Side-chain changes in a nanobody against a PIN-family toxin

The starting design was a nanobody set against a largely helical face of its target, a putative PIN-family toxin from a Pseudomonadota toxin-antitoxin system. All structures and binding effects described here were computed, and none was measured in a laboratory.

Target sequence: MRWVLDTNVIVAAFRSRDGASNQILRHAIDQRFDLLLSTALFLEYEAVLKRDEIRAVPRHSLSDVDRIMASIAALATPVDILFRTRPRLRDAGDEMILEVALNGMASAIVTHNLRDFETHPPPECEVLVPRVALEKLIK

Starting binder: EVQLVESGGGLVQPGGSLRLSCAASGGTLSSYGMGWFRQAPGKEREFVAAIGWSRGFTAYADSVKGRFTISADNSKNTAYLQMNSLKPEDTAVYYCAKLSGLFDFDWGQGTLVTVSS

In silico complex, binder last:
Amino acid sequence: MRWVLDTNVIVAAFRSRDGASNQILRHAIDQRFDLLLSTALFLEYEAVLKRDEIRAVPRHSLSDVDRIMASIAALATPVDILFRTRPRLRDAGDEMILEVALNGMASAIVTHNLRDFETHPPPECEVLVPRVALEKLIK
Amino acid sequence: EVQLVESGGGLVQPGGSLRLSCAASGGTLSSYGMGWFRQAPGKEREFVAAIGWSRGFTAYADSVKGRFTISADNSKNTAYLQMNSLKPEDTAVYYCAKLSGLFDFDWGQGTLVTVSS
Repeated sequence: MRWVLDTNVIVAAFRSRDGASNQILRHAIDQRFDLLLSTALFLEYEAVLKRDEIRAVPRHSLSDVDRIMASIAALATPVDILFRTRPRLRDAGDEMILEVALNGMASAIVTHNLRDFETHPPPECEVLVPRVALEKLIK
Repeated sequence: EVQLVESGGGLVQPGGSLRLSCAASGGTLSSYGMGWFRQAPGKEREFVAAIGWSRGFTAYADSVKGRFTISADNSKNTAYLQMNSLKPEDTAVYYCAKLSGLFDFDWGQGTLVTVSS
């Protein structure tokens, strides 16, 4: 399984140790799926995780975020962006997700916000909320 | 248990180069993402570079981008950090790390790099 995780899933993973998003990342460590990532999406994750309001709940130092980013880099499968989408979605963060999914031939996009991707999903690619994605890993 | 041993540290003048090595024993590196971190006296350990287990994905701290290169040779069970254009600010103990769990790393003992005139 080849999955791309929306930034809101990464944020939720570090907000709650018991949530579906955290458990999904634990399964990535166990290689139950390939976590697809581009350089641009990696930088988006880092920028969002370093925002003061994100680091306040739960409390993370900048060095905690650096450790988080090192872990993500260590487990990610790289995707080169050879084909770029033109504005099809409401914001640039969602376009980065779509670009990784298209260029990486993702089987799923995992997101808390299904509406962001329902208009033009990649071919043969599901759009899943974290709870449903986790059920596919643990069945 | 995989053990990591760093080598290649030393004293070098500003503008110089060093290559650090991280040899693994008790397991293979080909199954792990790897990283380098560093710690200067009185400071927290900071991220330097990471390489994915597939070896196609690399990431660097802004302070070293363009000067440092991480690599791995699975056949030699060794990871490397090539450090060029060294500055006094790069003086630190450098630690090799492998990913061992969600946000957990196994660390080597460290190798000292001193950049001074």

Residues are numbered sequentially along each chain, without an antibody numbering scheme. In the binder's CDR2, Trp53 hydrogen-bonded to the backbone of target Ala74 and Leu75, while Phe57 and Ala59 shared target Phe42. In CDR3, Leu99, Leu102, Phe103 and Phe105 covered a mostly nonpolar surface that included target Ile29, Ile68 and Ser71. Framework residues Phe37 and Phe47 rested on target Ala70, and the binder's Glu44 hydrogen-bonded to target Ser63. Each variant was made from, and compared with, the best design up to that point, called the parent sequence.

The first variant combined p.Gly33Leu in CDR1 with p.Leu102Trp in CDR3. Gly33 had only grazed target Ala74, whereas Leu102 lay against target Leu25, Arg26 and Ile29. Grafting both changes onto the parent sequence greatly loosened its predicted grip. No reliable bound arrangement emerged. Both changes added bulk, so crowding was plausible, but neither could be blamed individually.

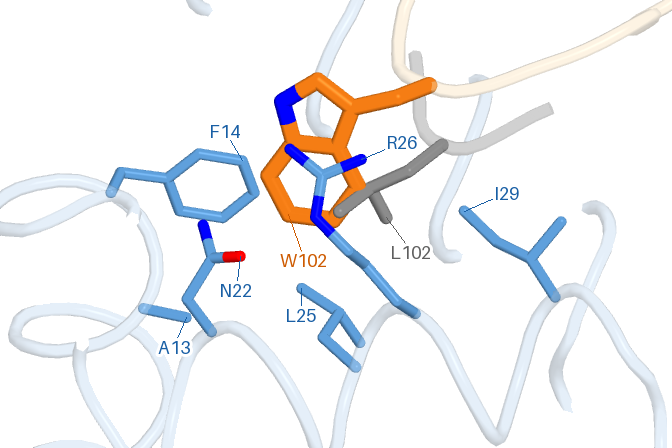
Position 102 in p.Leu102Trp, with the old side chain in gray, the new one in orange and target residues, including Leu25, Arg26 and Ile29, in blue. Throughout, dashed lines are the polar contacts of just the one model drawn; the text goes by what most predictions agree on, which may be fewer bonds.

The change p.Phe103Tyr added a hydroxyl to a CDR3 ring that touched target Phe14, Ile68 and Ser71. It was predicted to enhance affinity and joined the parent sequence. Tyr103 kept the Ile68 contact, leaned on target Arg17 and hydrogen-bonded to target Asn22, suggesting that a polar tip suited this edge of the site. Contacts also shifted elsewhere: the binder's Tyr32 reached target Ile29 and Leu75, while its Trp53 lost the backbone bond to target Ala74.

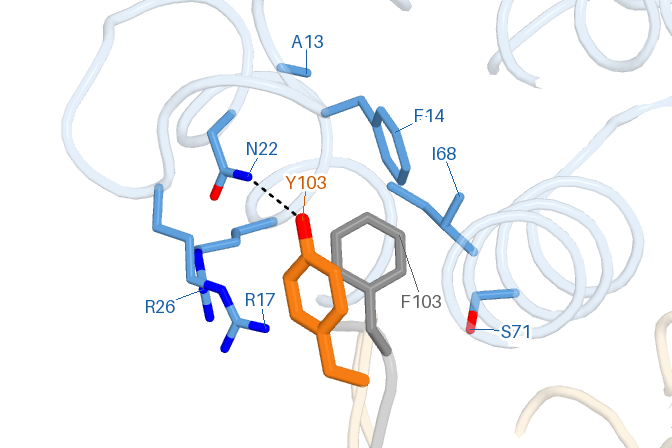
The change p.Phe103Tyr near target Phe14, Arg17, Asn22 and Ile68.

In CDR1, p.Ser31Thr replaced a serine that had no consistent contact with the target. With it in place, the binder matched the parent sequence in predicted binding. Threonine made no lasting contact either, so its extra methyl group apparently had nothing to act on. Serine was retained.

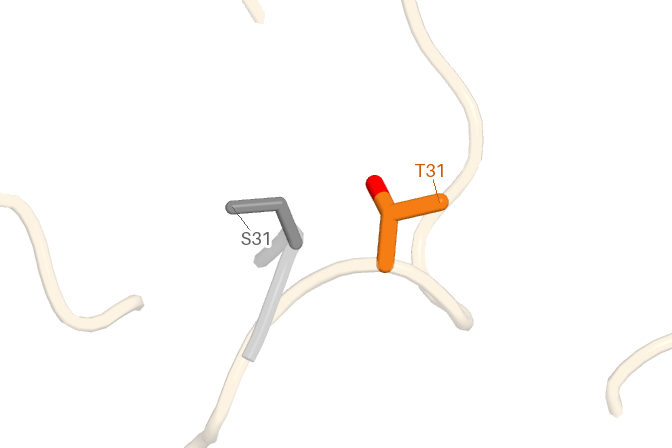
The change p.Ser31Thr, with no target residue near enough to be drawn.

The change p.Gly52Ser gave a side chain to a CDR2 position that had just brushed target Ala73 and Ala74. Our model estimated that it boosted binding, and it was carried forward. Ser52 sat against target Ala74 and hydrogen-bonded to the backbone of target Ala76. Nearby, the binder's Arg55 traded a salt bridge with target Asp34 for bonds to the backbone of target Ala74 and Leu75. Serine was probably small enough to fit while helping to fasten the loop to exposed backbone.

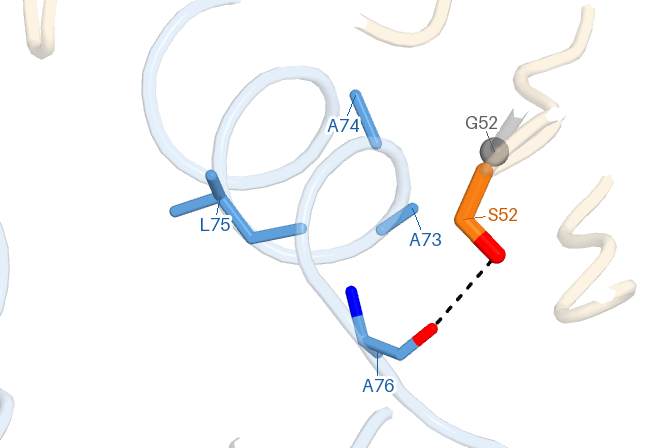
The change p.Gly52Ser beside target Ala73, Ala74, Leu75 and Ala76.

The next variant paired p.Ser52Phe with p.Tyr103Ile. Ser52 held its bond to target Ala76, and Tyr103 now touched target Arg17 and bonded to the backbone of target Ala13. Once both changes were made, the binder was expected to grip far more loosely than the parent sequence. The model could not place it with confidence. Two hydroxyls had gone and both side chains had changed shape, so this variant could not separate the causes.

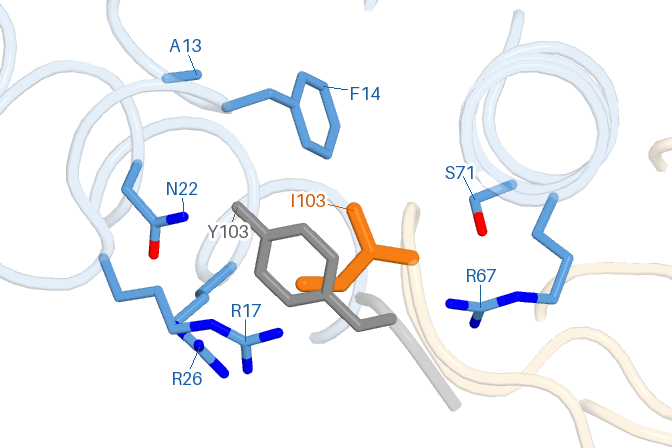
The change p.Tyr103Ile, with the variant overlaid on the parent's pose, near target Ala13, Arg17 and Asn22.

The reversion p.Tyr103Phe removed only the hydroxyl from the residue contacting target Ala13 and Arg17. This binder was predicted to bind about as avidly as the parent sequence, which kept its tyrosine. Phe103 returned to target Phe14 and Ile68 and made a backbone hydrogen bond to target Ser71. These contacts may have offset the lost ones; with Ser52 present, tyrosine's earlier advantage was no longer evident.

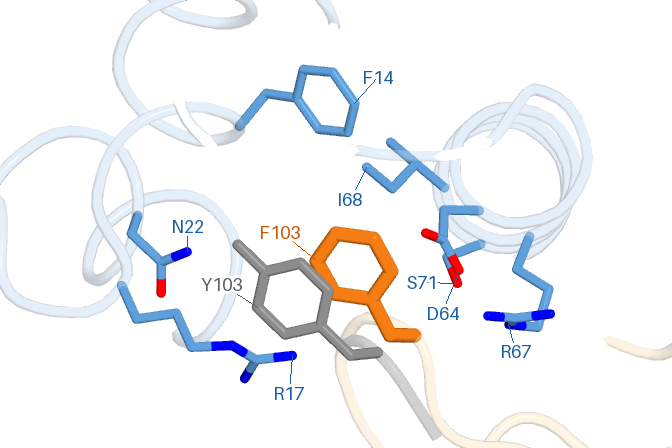
The change p.Tyr103Phe among target Phe14, Arg17, Ile68 and Ser71.

Another variant combined p.Tyr32Val with p.Phe57Trp. Tyr32 by then had no stable target contact, while Phe57 lay across target Leu37, Ser38, Phe42, Ala73, Ala76 and Pro78. Introducing the pair sharply weakened the modelled grip. Val32 skimmed target Ile29 and Gln31, Trp57 kept the old contacts and added target Thr39, and the binder's Tyr103 lost its bond to target Ala13. The contacts did not explain so large a loss or show which change caused it.

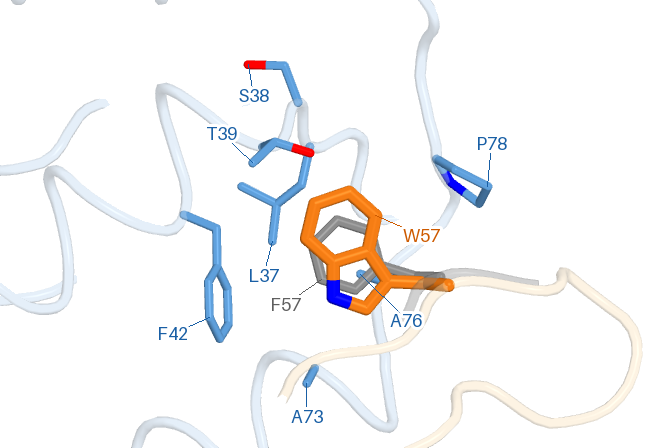
The change p.Phe57Trp among target Leu37, Thr39, Phe42 and Pro78.

The change p.Ala59Phe enlarged a CDR2 residue that touched only target Phe42. It was predicted to be strongly affinity-reducing. Phe59 additionally reached target Glu46, Met69 and Ala70, but the binder lost the bonds from Ser52 to target Ala76 and from Arg55 to target Ala74, although Trp53 regained its own. The ring may have pushed CDR2 out of its preferred seat.

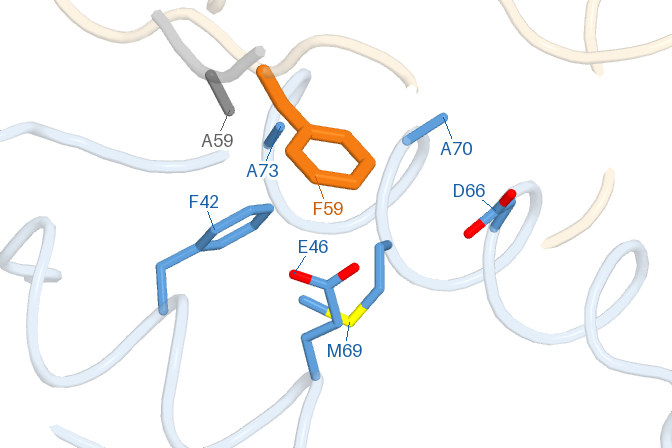
The change p.Ala59Phe near target Phe42, Glu46, Met69 and Ala70.

Then p.Ser52Phe was made alone, replacing the serine that touched target Ala74 and bonded to target Ala76. With it in place, the binder fell far short of the parent sequence in predicted binding, and no dependable pose was found. This change was therefore sufficient for a large loss. A space that accepted glycine and serine was probably too tight for a ring, which also could not supply the hydroxyl's bond.

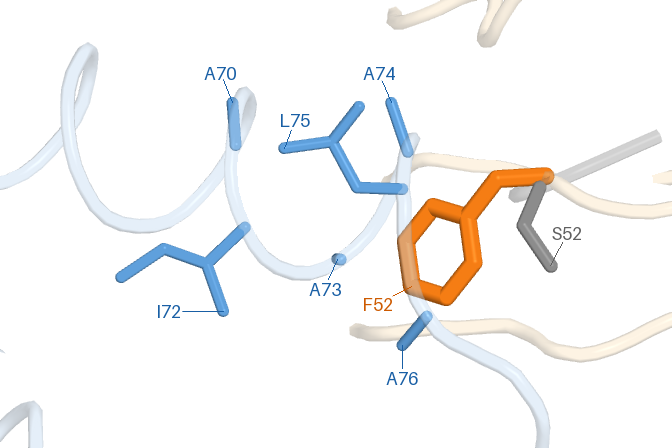
The change p.Ser52Phe, with the variant overlaid on the parent's pose, beside target Ala73, Ala74 and Ala76.

The change p.Ala59Met put a flexible chain in place of the methyl group resting on target Phe42. Our model estimated that it greatly diminished binding. Met59 added a contact with target Met69, but the binder's Arg55 lost its bonds to the backbone of target Ala74, Leu75 and Ala76. As with phenylalanine, extra reach seemed to come at the expense of the loop's fit, pointing to size as the problem.

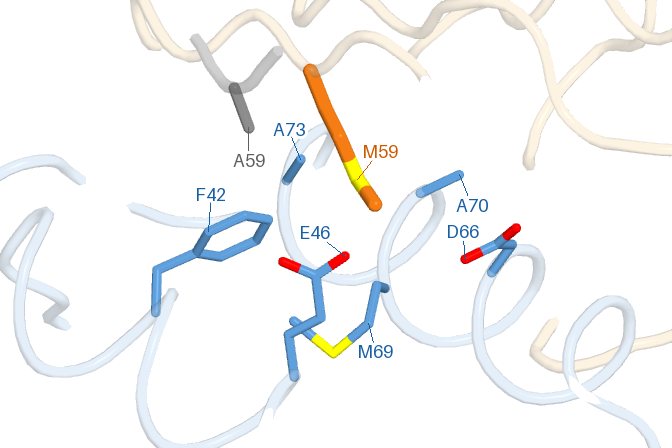
The change p.Ala59Met near target Phe42 and Met69.

The pair p.Ser52Phe and p.Phe57Tyr altered both the serine bonded to target Ala76 and the ring lying between target Leu37 and Pro78. With both made, the binder was expected to hold the target much more loosely than the parent sequence did. It had no credible docked position. Since Phe52 had done the same alone, the effect of Tyr57 remained unknown.

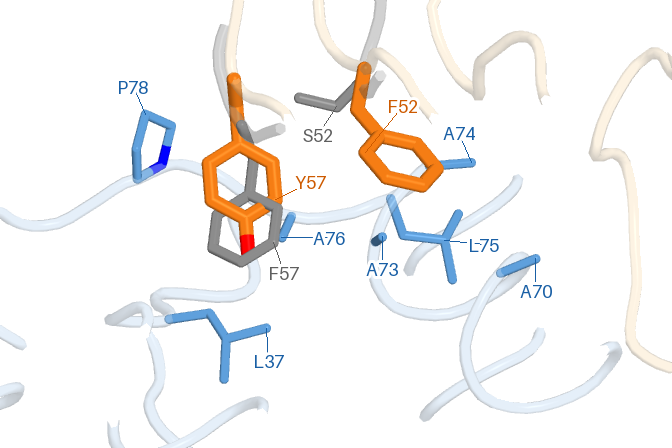
The changes p.Phe57Tyr and p.Ser52Phe, with the variant overlaid on the parent's pose, near target Leu37, Ala74, Ala76 and Pro78.

The change p.Phe57Met swapped that same ring, with its broad contact around target Phe42, for a slender nonpolar chain. The binder was predicted to bind far less avidly than the parent sequence. Met57 still touched target Leu37, Phe42, Ala73 and Pro78 but no longer Ser38 or Ala76, and the binder's Arg55 lost its bonds to target Ala74 and Ala76. The patch appeared to need phenylalanine's flat shape as well as its hydrophobicity.

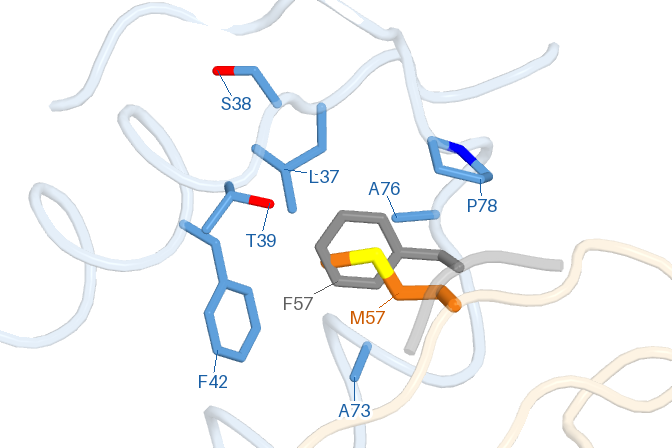
The change p.Phe57Met among target Leu37, Ser38, Phe42, Ala76 and Pro78.

The changes p.Arg55Lys in CDR2 and p.Phe105Trp in CDR3 came together. Arg55 had bonded to the target backbone from Ala74 to Ala76 and touched Leu75 and Thr77, while Phe105 lay on target Arg67 and Ala70. Grafting them onto the parent sequence improved its predicted grip, and both were kept. Lys55 retained the Leu75 bond and the Thr77 contact. Trp105 covered target Ala70, Ser71 and Ala74 and hydrogen-bonded to Ser71. An indole, broad and able to donate a hydrogen bond, plausibly suited these small helix residues, but neither change was tested alone.

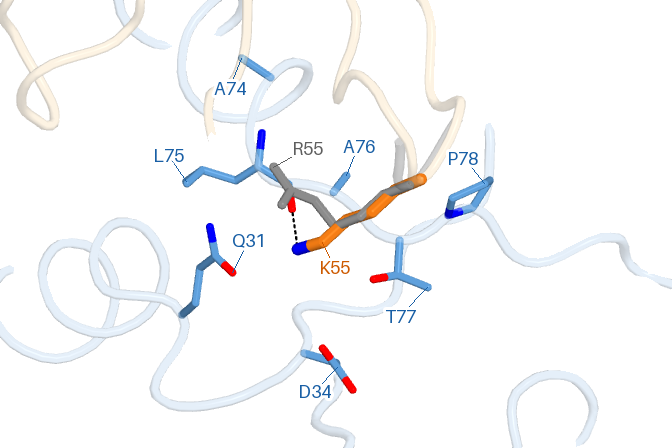
The change p.Arg55Lys near target Ala74, Leu75, Ala76 and Thr77.

The change p.Gly56Val put a branched side chain on a CDR2 residue that had scarcely met target Pro78. The prediction classed it as severely affinity-reducing. Val56 pressed on Pro78, but the binder's Ser52 and Lys55 lost their bonds to the target backbone, as its Ser31 did to target Gln31. Glycine probably permitted a loop shape or close approach that valine did not.

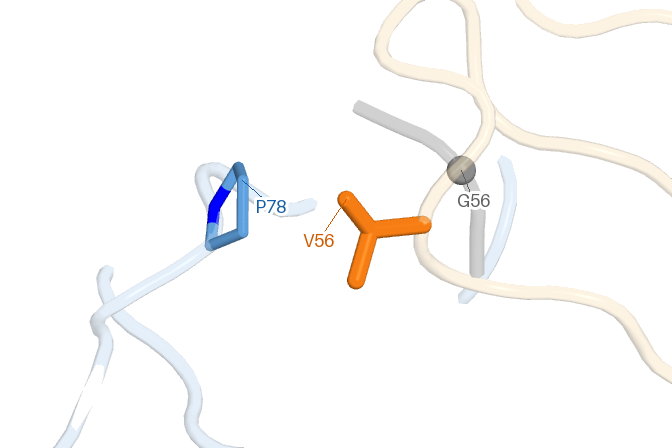
The change p.Gly56Val beside target Pro78, with the parent overlaid on the variant's pose.

The change p.Ser31Asn revisited a CDR1 position that now made a backbone hydrogen bond to target Gln31. With it in place, the binder roughly equalled the parent sequence in modelled binding and was not adopted. Asn31 made the same bond, which presumably depended little on the side chain.

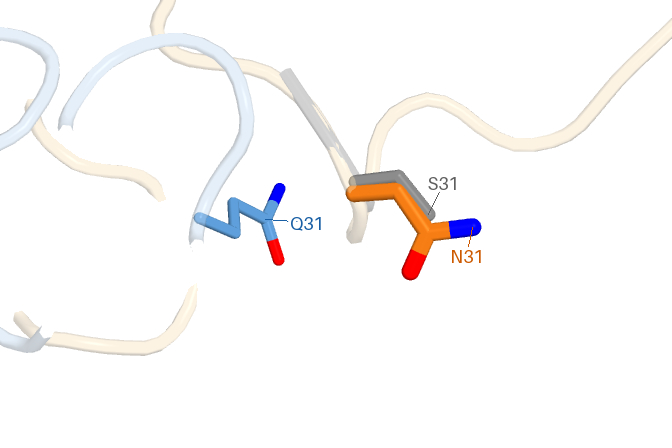
The change p.Ser31Asn beside target Gln31.

The change p.Leu102Ile moved the branch point of a CDR3 residue that touched target Leu25, Ile29 and Ile68 and made a backbone bond to target Ser71. Our model estimated that binding was essentially unchanged, and leucine stayed. Ile102 kept the bond and exchanged target Ile68 for Phe14 and Arg26, suggesting that this nonpolar surface accepted either shape.

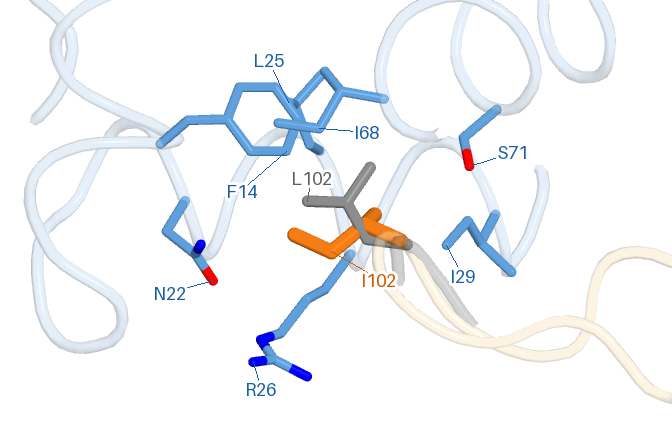
The change p.Leu102Ile among target Phe14, Leu25, Arg26, Ile29 and Ile68.

The best design overall carried p.Gly52Ser, p.Arg55Lys, p.Phe103Tyr and p.Phe105Trp. It was predicted to bind far better than the starting design, and its interface was modelled with confidence.

Final binder: EVQLVESGGGLVQPGGSLRLSCAASGGTLSSYGMGWFRQAPGKEREFVAAISWSKGFTAYADSVKGRFTISADNSKNTAYLQMNSLKPEDTAVYYCAKLSGLYDWDWGQGTLVTVSS

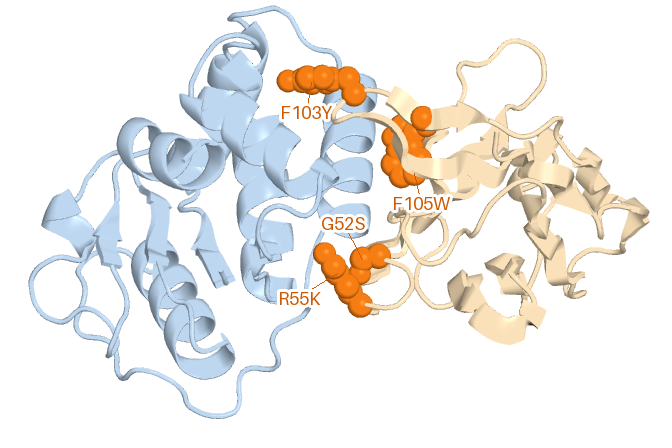
The whole final complex, with the target in pale blue, the binder in pale orange and the side chains that differ from the start as orange spheres.

The predictions favored a closely fitted CDR2 and a largely nonpolar CDR3. In CDR2, that meant a small hydrogen-bonding serine at 52 against target Ala74 to Ala76, glycine at 56, phenylalanine at 57 on the patch formed by target Leu37, Phe42 and Pro78, and alanine at 59. Lysine at 55, bonded to target Leu75, and tryptophan at 105, over target Ala70 to Ala74, were supported only as a pair. Binder Leu99, never varied, remained against target Ile29 and Leu75, and Phe47 against target Ala70. Position 102 accepted leucine or isoleucine, 103 suited tyrosine or, with Ser52 present, phenylalanine, and 31 tolerated each small polar residue tried. The predictions argued against bulk at 52, 56 and 59, against replacing the ring at 57 with a flexible chain, and against added packing that disturbed CDR2's bonds to the target backbone.